User: A binder for the phage-related tail protein from Alphaproteobacteria has to cover a largely nonpolar helical surface while accommodating the charges around it. How does this 93-residue minibinder approach that problem?

Target: MTEAIAEIRTVALDAPIQRGEQTIESIQIRKPKSGELRGLALVELGQLKVDALTKLLPRVTMPMLTPAEVSNMDPADLLACGAEIGSFLLQRAQRTDALDR

Starting binder: SAREEKGRRVYVALQVAIDVIDERGKPPEEEIEELKRLAREVLEAFAVSSEAGLRAVRETLAVMRRVIDKYYSPEDADTLYRFLRKIWRLAQQ

Here is the predicted structure of the unmutated complex.
């Protein structure tokens, strides 16, 4: 139960994303589901690569970002997103150990 | 705790920035290893207190700034300075 509780982080964008008339000034990032992490988390917790972020962020952002929007994201904003994702990965590894009991 | 979660977020951000510094400017491996050590100390410092964590971040960012200044063109350095500023804000949240 507790492992599955959604955790959401808000990232304020230094460079808002323009989507027609809509301007996205912040995004919410939810904790990825286990299946969404398999190719990423199993390899490296501390080596989350930019290419991996471009693949993962469209699946876990609210509003949902397109791959093109992620690819054009301000680098500092992408860094902030990576920090949130990496934090979830470290937290998830620790919880998995606790729940195996 | 919120403090430990902040430490993890800052640590990850530092690791990403170090990887970019390493791949782009190719500083001597010794300087990259120093940055990695300092980043790990940040994580440990936040486990002690918010003040210890902020002090460790400031020191790490100062060393990162010097590496950027030494090995990067002004054009590439601008993006990295913005990373440092963002990391500082993450540490203060």
């Amino acid at each position: 139960m507790t492992e599955a509780i959604a955790e959401i982080r808000t990232v304020a964008l230094d460079a808002p994303i323009q989507r027609g008339e809509q301007t996205i000034e912040s995004i919410q990032i939810r904790k990825p589901k286990s299946g969404e992490l398999r190719g990423l988390a199993l390899v490296e917790l501390g080596q989350l690569k930019v290419d991996a972020l471009t693949k993962l962020l469209p699946r876990v952002t609210m509003p949902m970002l397109t791959p093109a929007e992620v690819s054009n994201m301000d680098p500092a904003d992408l860094l902030a997103c990576g920090a949130e994702i990496g934090s979830f990965l470290l937290q998830r590894a620790q919880r998995t150990d606790a729940l195996d009991r | 705790s919120a403090r430990e979660e902040k430490g993890r977020r800052v640590y990850v951000a530092l690791q990403v920035a170090i990887d970019v510094i390493d791949e782009r400017g190719k500083p001597p491996e010794e300087e990259i290893e120093e940055l990695k050590r300092l980043a790990r100390e940040v994580l440990e410092a936040f486990a002690v207190s918010s003040e210890a964590g902020l002090r460790a971040v400031r020191e790490t960012l100062a060393v990162m700034r010097r590496v950027i200044d030494k090995y990067y063109s002004p054009e590439d350095a601008d993006t990295l300075y913005r990373f440092l500023r963002k990391i500082w804000r993450l540490a203060q949240q």

Model: Its helices 1 and 4 lie against the target from Pro75 to Leu90, with salt bridges around the edges. All structures and outcomes here are computed predictions, with no experimental measurements behind them.

User: The binder's Ala13, in helix 1, touches target Leu79. In helix 4, Phe83 contacts target Pro75, Ala76 and Leu79, while Lys86 pairs with target Asp14 and Asp77. How does Ala13→Leu/Phe83→Tyr/Lys86→Arg change affinity?

Model: It is predicted to lower it sharply, leaving no reliable binding pose. Three larger side chains may crowd the surface around target Leu79, though none can be blamed individually.

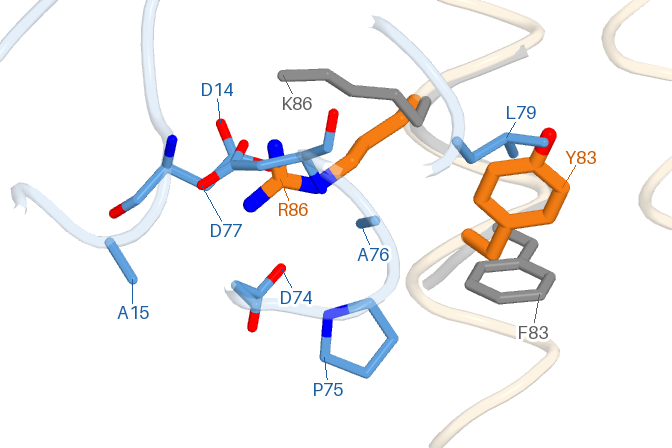
Lys86→Arg and Phe83→Tyr are overlaid on the earlier pose near target Asp14, Pro75, Asp77 and Leu79, with old side chains gray, new ones orange and target residues blue. Dashes in these pictures mark polar contacts in a single prediction; the description keeps to bonds found in a majority of the models.

User: Binder Glu34, in helix 2, has no consistent target contact. Which direction does binding move with Glu34→Arg?

Model: Predicted binding stays about flat. Arginine finds no partner either, which probably explains why reversing the charge matters so little. Glu34 stays.

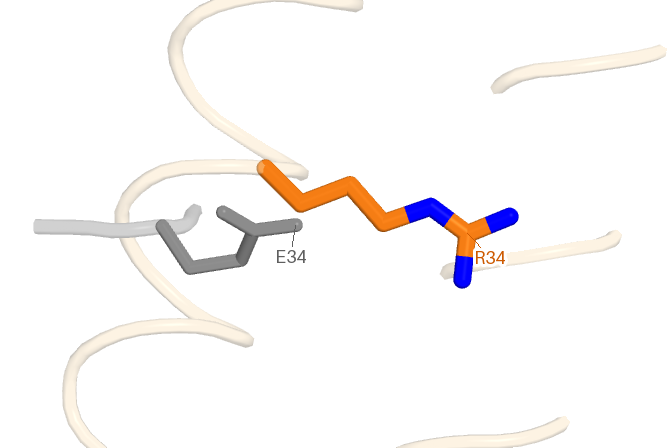
Glu34→Arg is shown, with no target residue close enough to draw.

User: Does Phe83→Trp, at the binder's contact with target Pro75, Ala76 and Leu79, weaken or strengthen the association?

Model: It weakens the modelled association, and the pose becomes uncertain. The larger double ring may be too bulky for this patch.

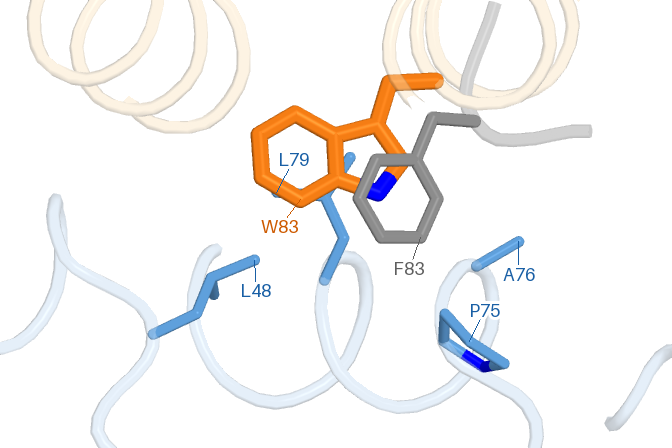
Phe83→Trp appears beside target Leu48, Pro75, Ala76 and Leu79.

User: Binder Ser50, in helix 3, makes no lasting contact with the target. Does Ser50→Leu do anything to binding at all?

Model: Not really, it is predicted to be neutral. Leucine also stays off the target, so it presumably buries nothing useful. The starting design remains the running best.

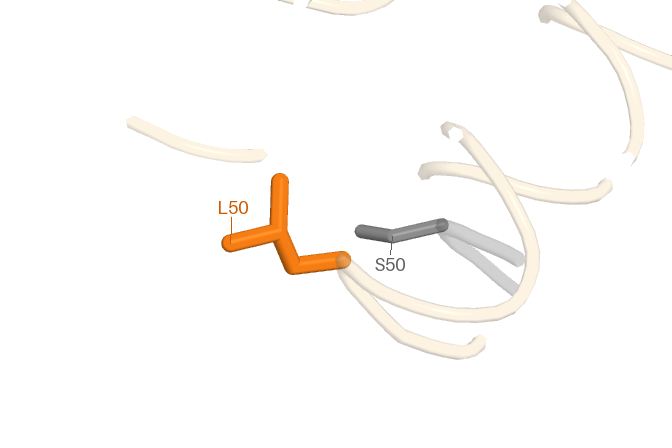
Ser50→Leu is shown without any target residue in drawing range.

User: Binder Arg9, in helix 1, touches target Ser87 and forms a salt bridge with Glu84, but lies near the target's own Arg9. Evaluate the effect of Arg9→Lys on affinity.

Model: Predicted affinity increases, and this variant becomes the running best. Lysine keeps the Glu84 bridge without approaching target Arg9 in this model, so reduced repulsion may contribute. Binder Arg8 also gains a hydrogen bond to target Gln94, although binder Lys86 loses one to the backbone of target Ala12.

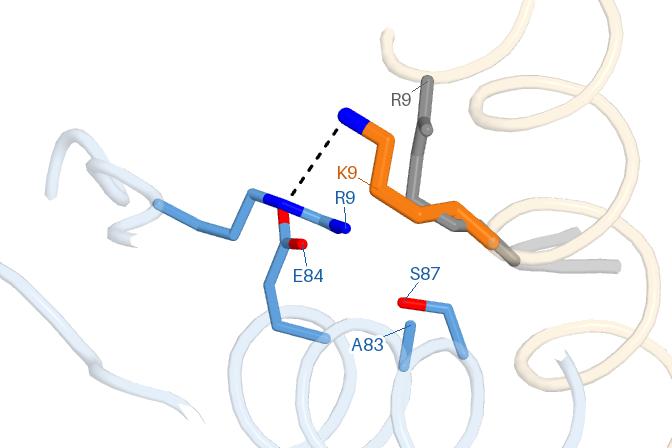
Arg9→Lys is drawn with target Arg9, Ala83, Glu84 and Ser87.

User: Binder Gln15, also in helix 1, has no regular partner on the target. How does Gln15→Leu change affinity?

Model: It is expected to leave it about unchanged. Leucine only grazes target Gly46, apparently too little contact to matter, and is not carried forward.

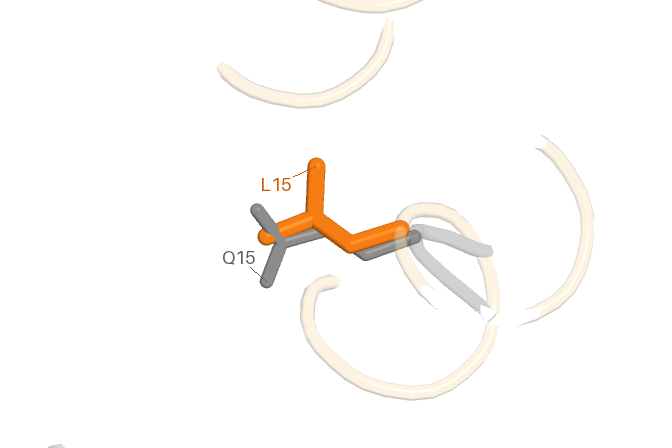
Gln15→Leu is shown, with no target residue near enough to include.

User: Binder Val12, in helix 1, rests against target Ala83 and Gly86. Which direction does binding move with Val12→Pro?

Model: Steeply downward in the prediction, with no dependable pose. Proline lacks the backbone amide hydrogen that helices use for hydrogen bonding, so it may reshape helix 1 in a way that this particular sequence cannot accommodate.

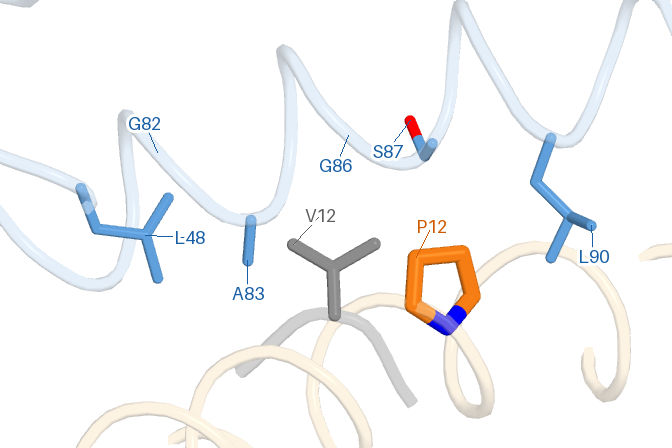
Val12→Pro appears with target Leu48, Ala83, Gly86 and Leu90.

User: Binder Arg8 lies along target Ser87, Leu90 and Gln91 and hydrogen-bonds to Gln94. Does Arg8→Glu weaken or strengthen the association?

Model: It weakens the computed association. Glutamate retains only the Leu90 contact, and binder Glu5 loses its salt bridge to target Arg9. The shorter, negative side chain probably cannot replace arginine's reach and hydrogen bond donors.

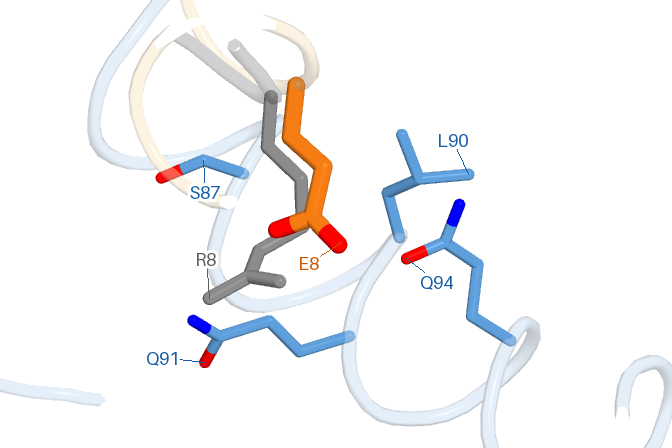
Arg8→Glu is drawn beside target Ser87, Leu90, Gln91 and Gln94.

User: Along binder helix 1, Lys9 pairs with target Glu84, Ala13 touches target Leu79, and Asp19 brushes target Gln47. Does Lys9→Gly/Ala13→Val/Asp19→Pro do anything to binding?

Model: Yes, it greatly weakens predicted binding, and no convincing pose emerges. Glycine cannot form the salt bridge, and all three replacements tend to be poorer helix formers. Either effect could be responsible.

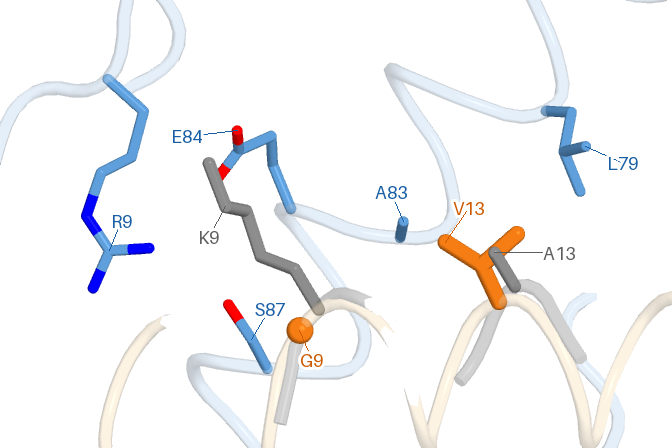
Lys9→Gly and Ala13→Val are overlaid on the earlier pose near target Leu79 and Glu84.

User: Binder Arg8 hydrogen-bonds to target Gln94, Glu23 in helix 1 pairs with target Lys49, and Ile87 in helix 4 contacts target Leu79. Evaluate the effect of Arg8→Lys/Glu23→His/Ile87→Ala.

Model: Computed affinity decreases greatly, and the binder's placement is uncertain. Shorter reach, a lost negative charge and less nonpolar surface may all contribute, but this variant cannot separate them.

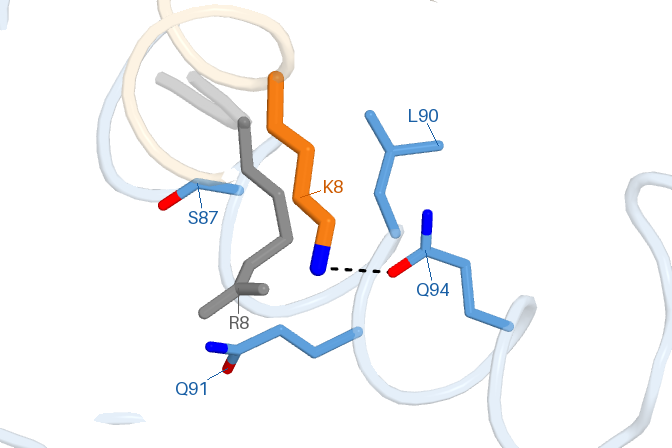
Arg8→Lys is shown with target Ser87, Leu90, Gln91 and Gln94.

User: Binder Val12 touches target Ala83 and Gly86, while binder Gln15 and Arg40, the latter in helix 2, lack stable target contacts. How does Val12→Pro/Gln15→Leu/Arg40→Trp change affinity?

Model: It is predicted to raise it, and all three mutations join Lys9 in the running best. Pro12 sits against target Leu48, Gly86 and Leu90, Leu15 also meets Leu48, and Trp40 stays off the target. Binder Asp19 gains a salt bridge to target Lys49. Against that, the bridges to target Arg9 and Asp77 disappear, and binder Lys9 approaches target Arg9.

Alone, the proline was very unfavorable and the leucine neutral, so context matters. Perhaps proline reshapes the helix so that leucine can reach the target's Leu48 loop, though an indirect role for Trp40 cannot be excluded.

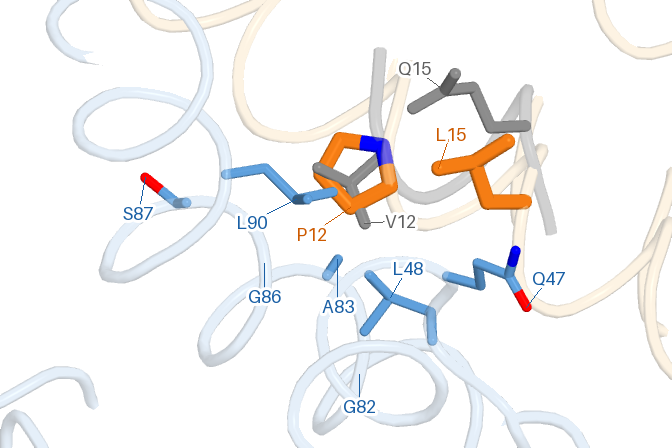
Val12→Pro and Gln15→Leu appear with target Gln47, Leu48, Gly86 and Leu90.

User: With binder Leu15 now against target Leu48, which direction does binding move with Leu15→Arg?

Model: Downward, according to the prediction. Arginine hardly contacts Leu48, suggesting that nonpolar packing between the two leucines matters in this arrangement.

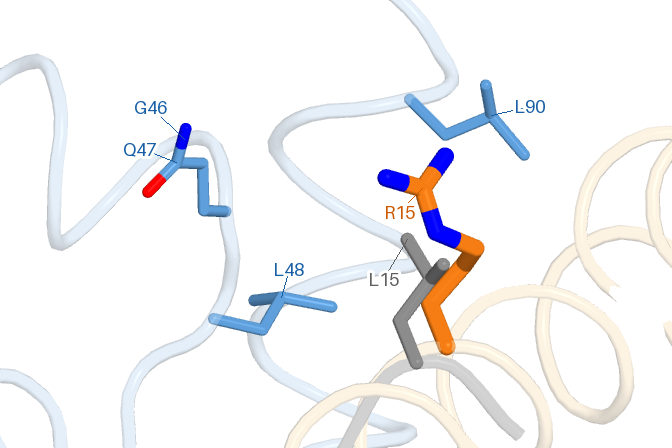
Leu15→Arg is drawn near target Gly46, Gln47, Leu48 and Leu90.

User: Binder Arg8 now only skims the target, Pro12 contacts target Leu48, Gly86 and Leu90, and binder Asp19 engages target Lys49 and the Val50 backbone. Does Arg8→Ser/Pro12→Leu/Asp19→Arg weaken or strengthen the association?

Model: It severely weakens the modelled association, leaving no trustworthy pose. Arginine at 19 would put a positive charge by target Lys49, a plausible cause, but the other two mutations may matter as much.

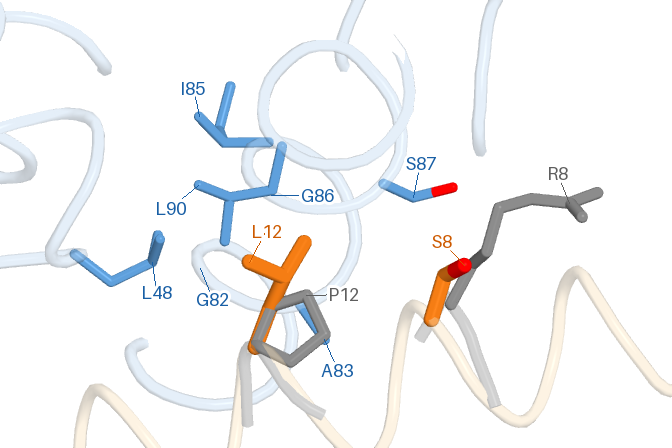
Pro12→Leu and Arg8→Ser are overlaid on the earlier pose near target Leu48, Gly86, Ser87 and Leu90.

User: Binder Phe83 currently rests on target Pro75 and Leu79. Does Phe83→Leu do anything to binding at all?

Model: Yes, it greatly strengthens predicted binding, making this variant the running best. Leucine contacts target Ala76 as well as Pro75 and Leu79. Given the tryptophan result, a smaller, branched side chain seems to fit better than an aromatic ring. The contacts alone do not explain so large a gain, since phenylalanine touched the same residues in the starting design.

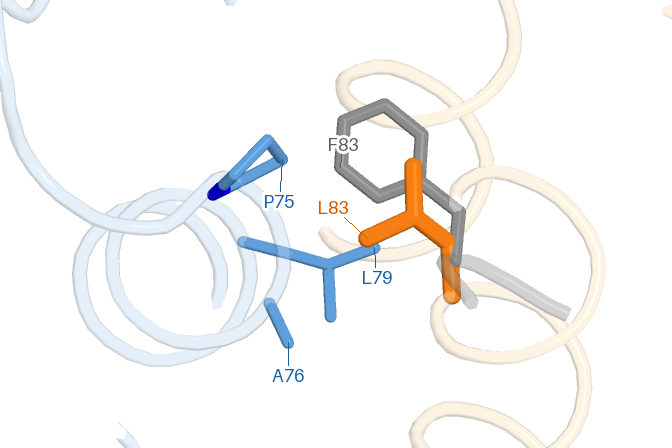
Phe83→Leu is shown against target Pro75, Ala76 and Leu79.

User: Binder Arg82, in helix 4, forms a salt bridge with target Asp74. Evaluate the effect of Arg82→Lys.

Model: There is no discernible effect on predicted affinity, so Arg82 stays. Lysine loses the bridge, while binder Lys86 gains contact with target Ala76. Either the bridge contributes little or the new contact offsets its loss.

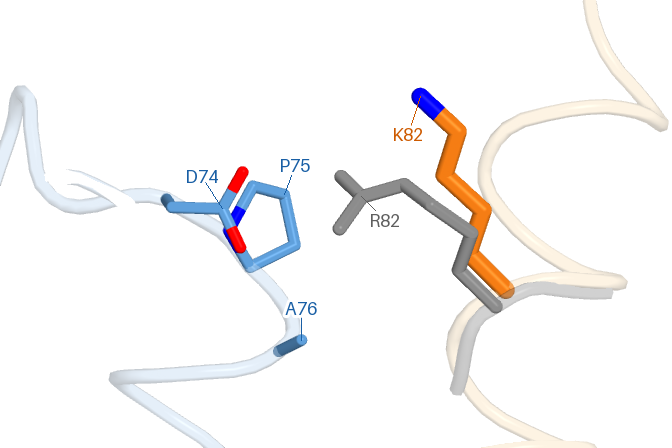
Arg82→Lys appears beside target Asp74, Pro75 and Ala76.

User: Binder Pro12 contacts target Leu48, Gly86 and Leu90, Leu15 touches target Gln47 and Leu48, and Asp19 holds target Lys49 and Val50. How does Pro12→Tyr/Leu15→Gln/Asp19→Met change affinity?

Model: It is predicted to lower it substantially. Tyrosine keeps proline's partners, but glutamine loses steady contact. Methionine touches target Gln47 and Lys49 without aspartate's salt bridge or backbone hydrogen bond. A looser hold on this loop probably outweighs contacts regained and repulsions relieved elsewhere, though no single mutation is isolated.

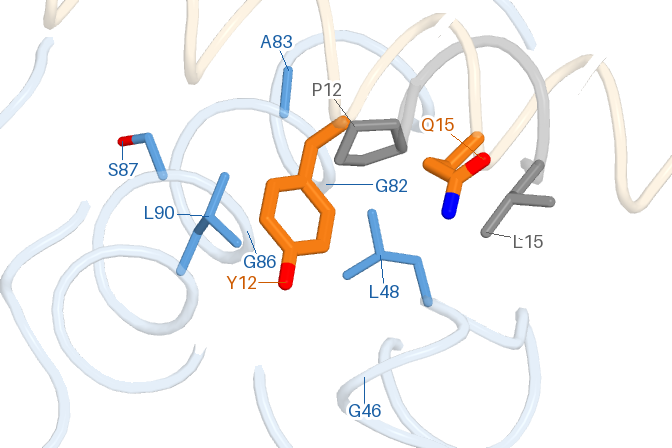
Pro12→Tyr and Leu15→Gln are drawn with target Gly46, Leu48, Gly86 and Leu90.

User: Which design ranks best overall?

Model: The one carrying Arg9→Lys/Val12→Pro/Gln15→Leu/Arg40→Trp/Phe83→Leu, which ranks far above the start and has a confidently predicted interface.

Its sequence: SAREEKGRKVYPALLVAIDVIDERGKPPEEEIEELKRLAWEVLEAFAVSSEAGLRAVRETLAVMRRVIDKYYSPEDADTLYRLLRKIWRLAQQ

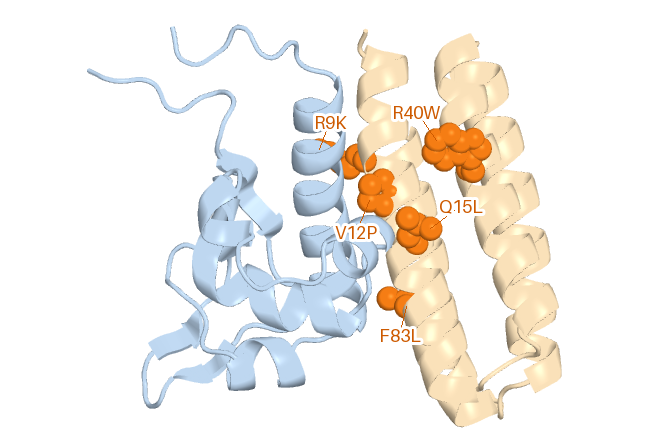
The final complex shows the target in pale blue and the binder in pale orange, with side chains that differ from the start as orange spheres.

User: What does this target want from a binder?

Model: The predictions favor compact, nonpolar packing over target Pro75, Ala76 and Leu79, supplied by binder Ala13, Val16, Thr79, Ile87 and especially Leu83. They also favor a hold on the target's Leu48 region, with binder Pro12 and Leu15 together against Leu48, and an acidic residue at 19 meeting target Lys49 and the Val50 backbone.

At the edges, they favor positive side chains: binder Arg8 reaching target Gln94, Lys9 paired with target Glu84, and Lys86 with target Asp14, although Lys86, like Asp19, was never changed alone. The substitutions at binder positions 34, 50 and 82 make little difference.

The predictions argue against aromatic bulk at binder position 83, a negative charge at 8, arginine in place of Leu15, and proline at 12 without its accompanying mutations.